# A nanobody interface on a Roseovarius DUF465 protein

The binder covers one face of the target's C-terminal helix, where methionines lie among charged side chains, and extends onto a short helix and loop near the N-terminus. The target is a DUF465 domain-containing protein from Roseovarius, possibly a single domain of it, and the binder is a 120-residue nanobody. All structures here are models, and every effect on binding is a prediction drawn from them, not a measurement.

Target sequence: MSQLPKEFYDEFPDHADQIKKLEAENPDFRAKALRYHELQRAAHRAEMDEEPQSQEADVEMMKERDTMRDELMRHIMI

Starting nanobody: QVQLQESGGGLVQAGGSLRLSCAASGSDFSDSNLGWYRQAPGKEREFVAGIFSNDETIYADSVKGRFTISRDNDTVYLQMNSLKPEDTAVYYCAAFILRPGGKYIYFTYWGQGTQVTVSS

Structure prediction before any mutation:
């Protein structure tokens, strides 16, 4: 997936322009944003019980998601 | 409803110190990321300092070694030492709060601002 969907920008409604600039100019930010998006989709599927996983796998997935979100915030806050 | 109120601004001579506070009401900030920003006349708002929910801190290069961000449960502080005329600005606190309830939205809340003026 080479594009970030509208749902990604909806999580950071006050920073859409800033995120577009970061995505275009910073490959590390772009990679983390794509990974975060994938993890958000996976978390949503687990919540809807569409792709059941073990509780241990869900915990690890959500920890990685939260880590990616924090890393994105480091760029967004600046 | 979350509300932020800054205090501690004022007029100070170059080389002096001020301590800004930002008190929150309507929410617990223990899981929030918090920041200080400033805007000088004719300039865009710029980042000054941030503190994450895990208490890790980040600073703009222009203030490293002079400013220290810290926090309590519902208050964030900015200790400003060795102030320079270039630090003159309106200072804003911001809270980036992750909304519970299924959507993972960072809501951004801003205070009203407090003026800091550093004279030569």
């Amino acid at each position: 997936m080479s594009q970030l969907p509208k749902e990604f920008y909806d999580e950071f409604p006050d920073h859409a322009d800033q995120i577009k600039k970061l995505e275009a100019e910073n490959p590390d930010f772009r990679a983390k944003a794509l990974r975060y998006h994938e993890l958000q989709r996976a978390a949503h599927r687990a919540e809807m019980d569409e792709e059941p996983q073990s509780q241990e796998a869900d915990v690890e997935m959500m920890k990685e998601r939260d880590t990616m979100r924090d890393e994105l915030m480091r760029h967004i806050m600046i | 409803q979350v509300q932020l109120q800054e205090s501690g601004g004022g007029l100070v001579q170059a080389g002096g110190s001020l301590r800004l506070s930002c008190a929150a009401s309507g929410s617990d900030f223990s899981d929030s990321n918090l920041g200080w920003y400033r805007q000088a006349p004719g300039k865009e708002r710029e980042f000054v300092a941030g503190i994450f929910s895990n208490d890790e801190t980040i600073y703009a290069d222009s203030v490293k070694g002079r400013f220290t961000i810290s926090r309590d449960n519902d208050t964030v502080y900015l200790q400003m030492n060795s102030l320079k005329p270039e630090d003159t600005a309106v200072y804003y606190c911001a809270a980036f709060i992750l909304r519970p309830g299924g959507k993972y939205i960072y809501f951004t809340y801003w205070g009203q601002g407090t003026q800091v003026t550093v004279s030569s």

Residues are numbered sequentially along each chain, not by an antibody scheme. All mutations are in the binder, and each variant is built on and compared with the incumbent, the best design so far.

## CDR3 and the contacts around the target's C-terminus

Mutating tyrosine 104 to asparagine leaves predicted binding about the same, and the incumbent stays. In CDR3, the tyrosine only grazes the target's Glu11, Tyr36, Gln40, Arg65 and Arg69, while the asparagine brushes Glu11 and Arg69. The ring appears to contribute little.

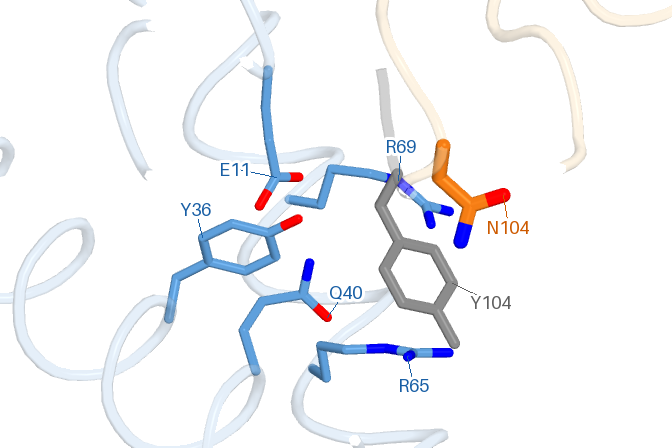
Tyrosine 104 to asparagine, with the old side chain in gray, the new one in orange, and target Glu11, Tyr36, Gln40, Arg65 and Arg69 in blue. Here and below, any dashes link polar atoms that lie close in one sampled model; a bond that most other predictions lack is treated as absent in the text.

A variant combining leucine 98 to methionine and threonine 108 to isoleucine scores below the incumbent and is dropped. The original CDR3 residues rest against the target's Arg69 and Asp14, respectively. The variant has no reliable modeled placement, so its contacts cannot explain the loss.

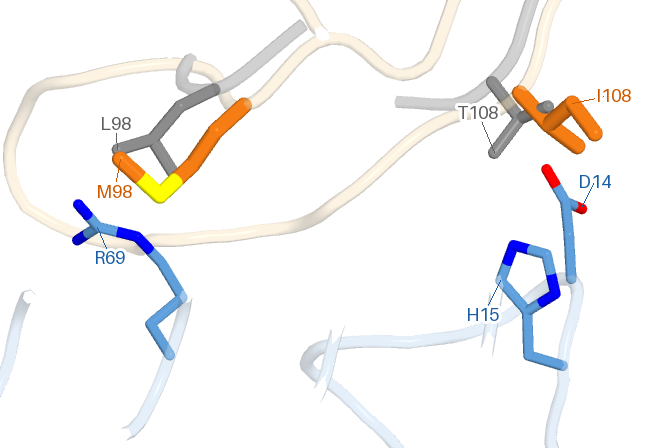
Leucine 98 to methionine and threonine 108 to isoleucine, with target Asp14, His15 and Arg69.

Changing isoleucine 58 to phenylalanine is predicted to boost binding, and this variant becomes the incumbent. The CDR2 isoleucine reaches only the target's Ile78, whereas the ring also lies against Arg74 and Met77. Binder Phe52 gains contact with target Asp70, although it and binder Phe47 lose target Met77. The broad aromatic face probably covers the helix end more completely.

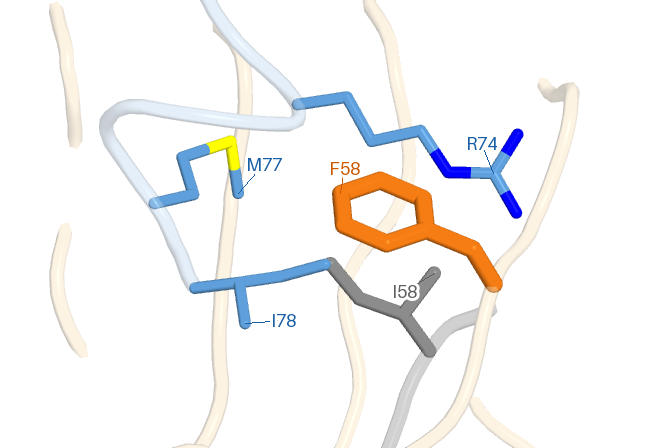
Isoleucine 58 to phenylalanine, with target Arg74, Met77 and Ile78.

Together, leucine 34 to asparagine, glycine 50 to leucine and leucine 98 to glutamate come out behind in the prediction and are not kept. Leu34 in CDR1 and Gly50 in CDR2 sit at the fringe of target Met77, and Leu98 now only skims target Arg69. Glutamate could in principle pair with that arginine, but no dependable pose emerges to show what any of the substitutions does.

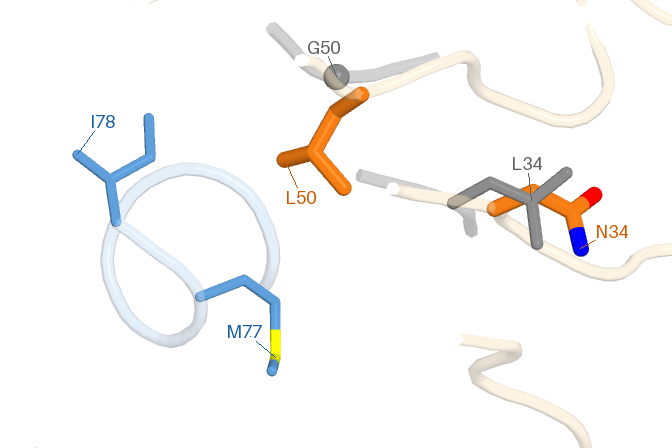
Glycine 50 to leucine and leucine 34 to asparagine, with target Met77 and Ile78.

## The helix face around target Asp70 and Met73

The variant with phenylalanine 52 to leucine, tyrosine 106 to serine and phenylalanine 107 to tyrosine is superior by the score and takes over. Leu52 retains the ring's contacts with target Asp70, Met73 and Arg74. Ser106 keeps the backbone hydrogen bond to target Glu11 and the contact with Phe12 but gives up Arg69 and Met73, while position 107 stays peripheral, near target Asp14.

Elsewhere, binder Asn33 gains target Met73, binder Tyr37 loses its packing against Met77, and binder Ser53 forms a hydrogen bond to Asp70. The smaller leucine may let CDR2 settle against the helix, though no mutation is isolated here.

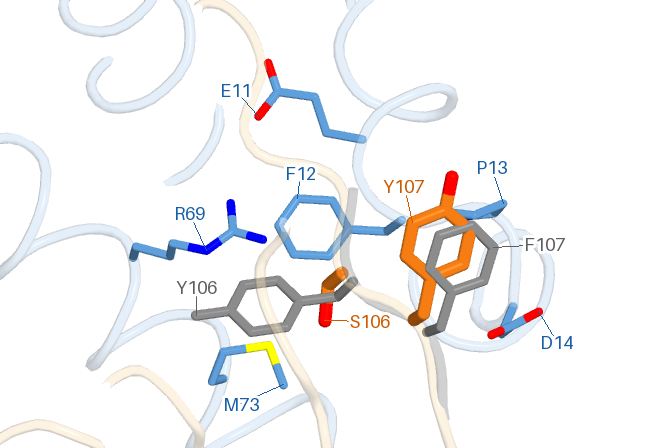
Tyrosine 106 to serine and phenylalanine 107 to tyrosine, with target Glu11, Phe12, Pro13, Asp14, Arg69 and Met73.

Combining leucine 52 to aspartate, phenylalanine 58 to tryptophan and phenylalanine 96 to asparagine is predicted to diminish binding sharply, so the incumbent stands. The original residues cover the target helix from Asp70 to Ile78, with CDR3's Phe96 against target His15, Met73 and Met77. No trustworthy pose results. Plausibly, aspartate repels target Asp70 and asparagine leaves the methionines poorly covered, but the effects cannot be separated.

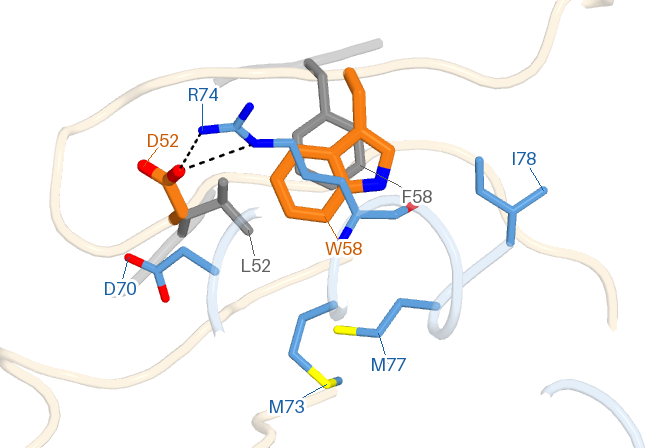
Phenylalanine 58 to tryptophan and leucine 52 to aspartate, with target Asp70, Met73, Arg74, Met77 and Ile78.

Asparagine 33 to proline, paired with serine 106 to leucine, comes out ahead in the prediction and is adopted. Pro33 in CDR1 meets target Met73 and Met77 as the asparagine does, but with a nonpolar ring. Leu106 preserves the Glu11 and Phe12 contacts on the target and adds Met73.

Binder Tyr37 and Phe47 regain packing against target Met77, and binder Ser53 adds a backbone hydrogen bond to Asp70. Binder Phe96 loses target His15, and binder Thr108 loses a hydrogen bond to Asp14. Better burial of the methionines is a likely benefit, to which either mutation could contribute.

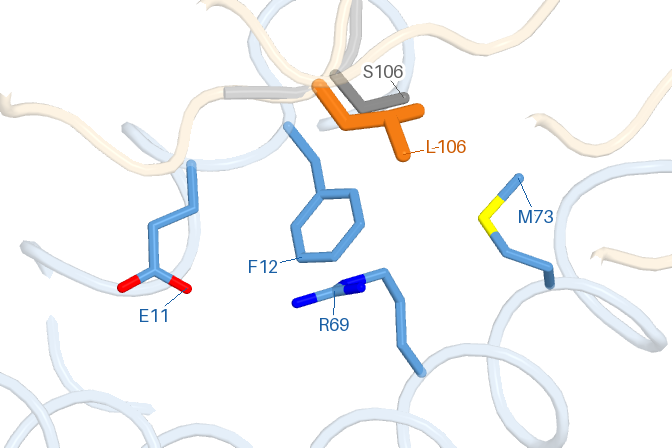
Serine 106 to leucine, with target Glu11, Phe12, Arg69 and Met73.

## CDR3 along the target's N-terminal segment

On this incumbent, tyrosine 104 to asparagine scores about level and is not retained. The tyrosine now leans on target Gln40, while the asparagine only brushes Glu11, Gln40 and Arg65. Even this closer contact by the ring seems dispensable.

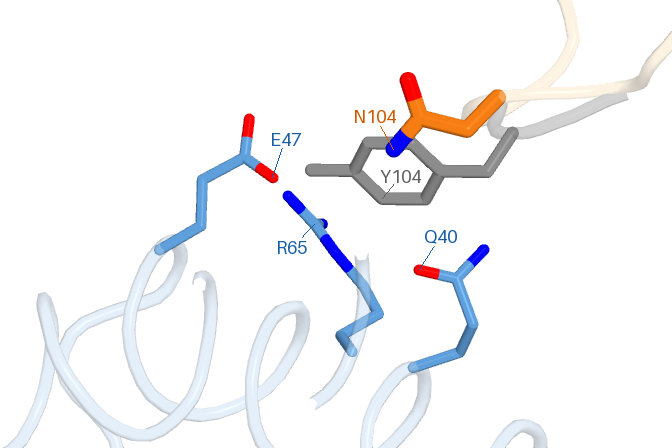
Tyrosine 104 to asparagine, with target Gln40, Glu47 and Arg65.

Making tyrosine 104 to asparagine together with isoleucine 105 to lysine and leucine 106 to methionine brings no clear predicted change, and the incumbent remains. Asn104 again loosens the contact with target Gln40. Lys105 trades the isoleucine's contacts with target Glu11 and Pro13 for packing against Asp10, without a salt bridge. Met106 keeps the leucine's interactions and adds target Arg69. Gains and losses may cancel, or each may be small.

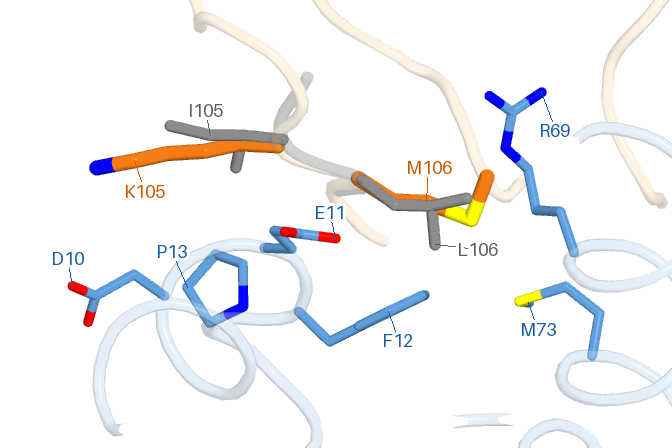
Leucine 106 to methionine and isoleucine 105 to lysine, with target Asp10, Glu11, Phe12, Pro13, Arg69 and Met73.

## CDR2 and its neighbors against the helix

Leucine 52 to tryptophan scores far below the incumbent and is discarded. The indole keeps target Met73 and Arg74 but exchanges Asp70 for Met77. Binder Ser53 loses its hydrogen bonds to Asp70, and binder Tyr37 no longer packs against Met77. Because this mutation stands alone, it suggests that so much bulk at position 52 disturbs the neighboring polar contacts.

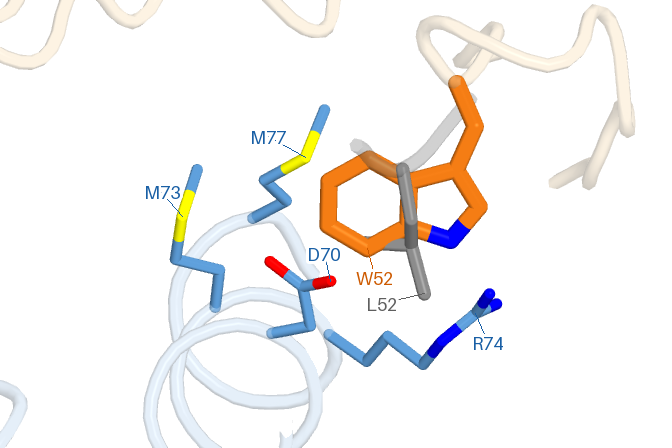
Leucine 52 to tryptophan, with target Asp70, Met73, Arg74 and Met77.

The pairing of glycine 50 to tryptophan and leucine 98 to lysine is inferior by the score and is set aside. Trp50 presses on target Met73 and Met77, which the glycine hardly reaches. Lys98 makes no stable contact where leucine lies against target Arg69, perhaps because like charges repel.

The pose also shifts. Binder Pro33 and Tyr37 leave target Met77, Tyr37 hydrogen-bonds to target His15 instead, and binder Arg45 forms a salt bridge with target Asp14. These new contacts apparently fail to compensate.

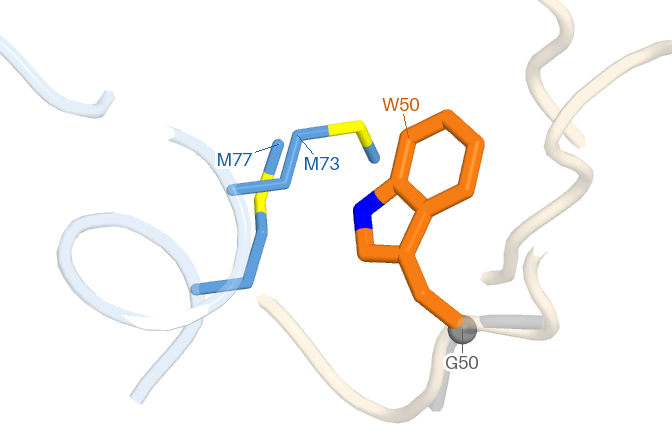
Glycine 50 to tryptophan, with target Met73 and Met77 and the old binder laid onto the new pose.

With serine 53 to tryptophan, tyrosine 104 to phenylalanine and isoleucine 105 to leucine, the design falls far behind in the prediction and is not carried forward. Trp53 packs against target Arg69, Asp70 and Met73 in place of the serine's hydrogen bonds to Asp70, and binder Asn54 loses its backbone bond there too. Phe104 leaves target Gln40, Leu105 leaves Pro13, and binder Tyr37 and Thr108 lose packing. Stripping the aspartate of polar partners is a plausible cost, though not an isolated one.

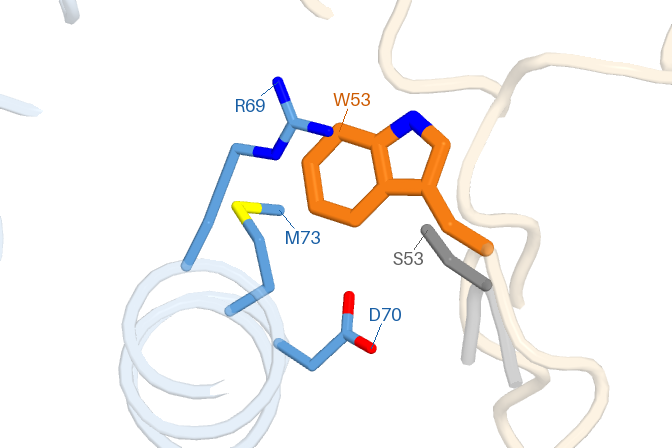
Serine 53 to tryptophan, with target Arg69, Asp70 and Met73.

Introducing phenylalanine 58 to leucine alongside phenylalanine 96 to valine is predicted to diminish binding greatly, and both rings stay. Leu58 holds target Arg74 but loses Met77 and Ile78, while Val96 holds Met73 but loses Met77. Binder Ser53 and Leu106 gain contacts with target Arg69, but other packing lapses. The smaller side chains probably leave the nonpolar helix end underfilled.

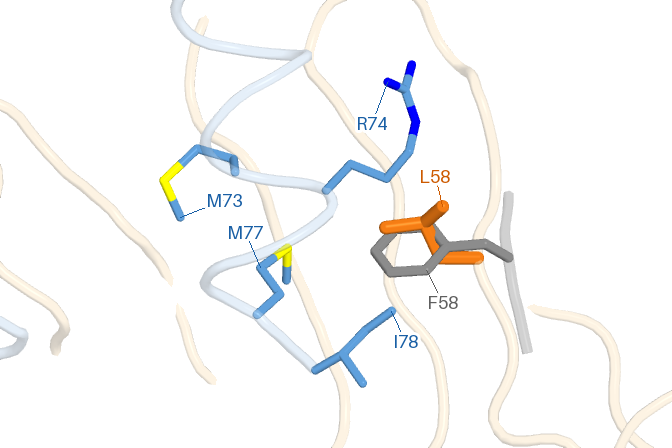
Phenylalanine 58 to leucine, with target Met73, Arg74, Met77 and Ile78.

## CDR1, the Asp70 contacts and the flank of CDR3

A variant carrying leucine 34 to valine and tyrosine 104 to asparagine scores above the incumbent and replaces it. Val34, like the leucine, scarcely meets target Met77. Asn104 touches target Gln40 only lightly, but binder Lys103 gains a backbone hydrogen bond to it. Since the asparagine alone is neutral on the same incumbent, the gain seems to require the valine, alone or in combination. Its contacts do not explain why.

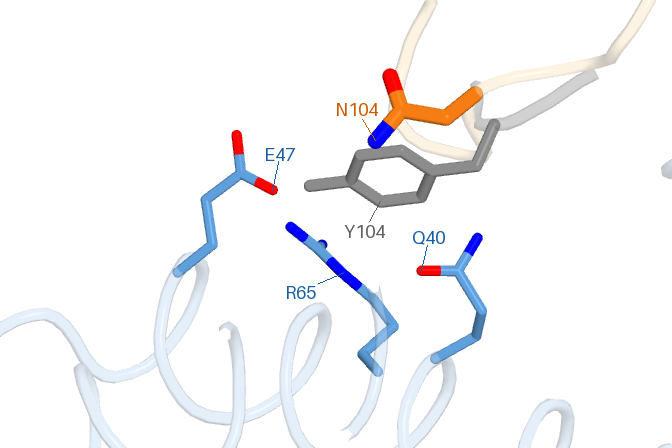
Tyrosine 104 to asparagine, with target Gln40, Glu47 and Arg65.

Valine 34 to tryptophan, serine 53 to tyrosine and threonine 57 to arginine jointly come out behind in the prediction and are dropped. Trp34 remains marginal to target Met77, and Arg57 in CDR2 loses the threonine's faint contact with target Arg74. Tyr53 keeps the backbone hydrogen bond to target Asp70 but not the side-chain one, and binder Lys103 loses its bond to Gln40. The weaker polar network may account for the decline.

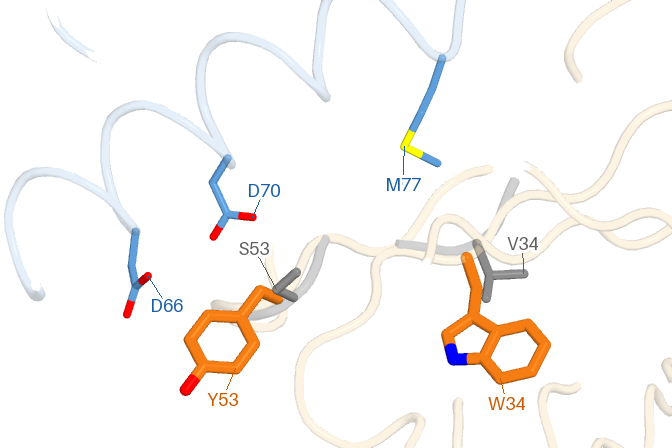
Serine 53 to tyrosine and valine 34 to tryptophan, with target Asp66, Asp70 and Met77.

Reverting leucine 106 to tyrosine is inferior by the score, so leucine remains. The tyrosine keeps the target's Glu11 and Phe12 but contacts Arg69 instead of Met73. Binder Ser53 and Asn54 lose their existing hydrogen bonds to target Asp70, although Asn54 forms a different one. In this background, the larger ring may unsettle CDR2's fit against the helix.

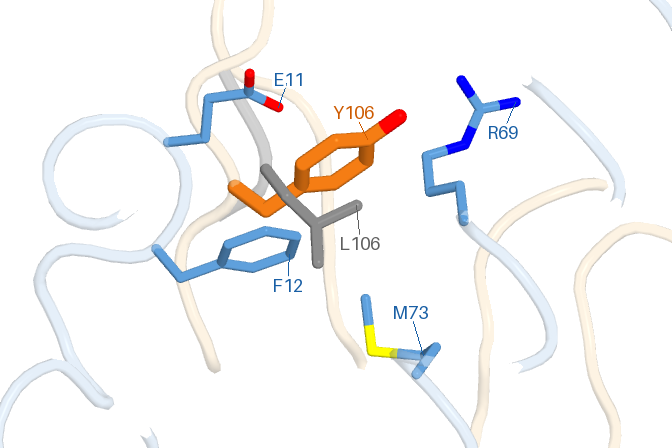
Leucine 106 to tyrosine, with target Glu11, Phe12, Arg69 and Met73.

The combination of isoleucine 105 to leucine and threonine 108 to leucine scores far below the incumbent and is not kept. Leu105 retains target Glu11 but again loses Pro13. Leu108 preserves the backbone bond and packing with target Asp14, but replaces the threonine's hydrogen bond to His15 with packing. Binder Leu106 gains target Arg69, while binder Lys103 loses Gln40. Both native side chains may suit this loop better, but their contributions are unresolved.

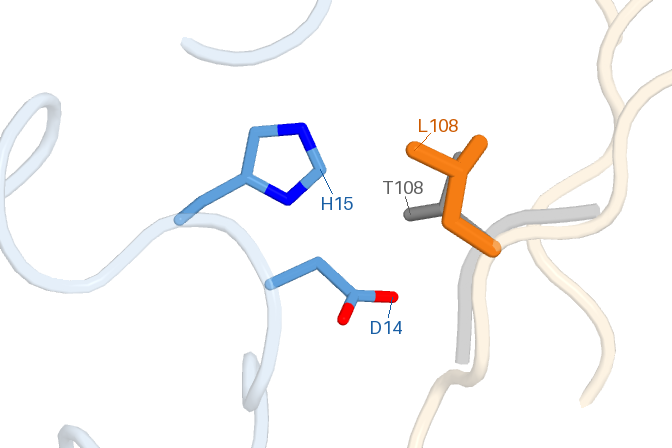
Threonine 108 to leucine, with target Asp14 and His15.

## What the target wants from a binder

The best design overall is the incumbent that acquires Val34 and Asn104, and it also carries Pro33, Leu52, Phe58, Leu106 and Tyr107. It scores far above the starting nanobody, and its interface is modeled with confidence.

Final nanobody: QVQLQESGGGLVQAGGSLRLSCAASGSDFSDSPVGWYRQAPGKEREFVAGILSNDETFYADSVKGRFTISRDNDTVYLQMNSLKPEDTAVYYCAAFILRPGGKNILYTYWGQGTQVTVSS

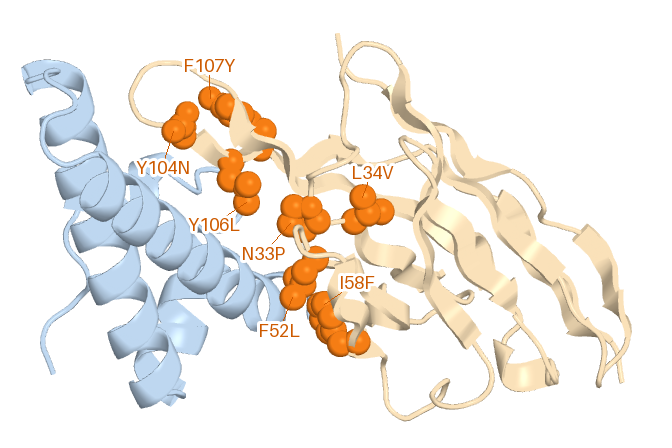
The whole final complex, with the target in pale blue, the binder in pale orange and the side chains that differ from the start as orange spheres.

The predictions favor close nonpolar coverage of target Met73, Met77 and Ile78. The binder supplies this through phenylalanines at 58 and 96, leucines at 52 and 106, Pro33, and framework Tyr37 and Phe47. Tyr37 also hydrogen-bonds to the backbone of target Met77.

Around that patch, the predictions favor polar partners. Binder Ser53 and the Asn54 backbone engage target Asp70, and binder Glu56 forms a salt bridge with target Arg74. In CDR3, the Leu106 backbone bonds to target Glu11, Ile105 covers Pro13, Leu98 rests on Arg69, and the small, polar Thr108 engages Asp14 and His15. Position 104 needs no ring.

The clearest substitutions to avoid are tryptophan at 52 and, in the later background, tyrosine at 106. Combined mutations also argue, less directly, against bulk at 50 or 53, smaller side chains at 58 and 96, charge at 98, and larger nonpolar residues at 108.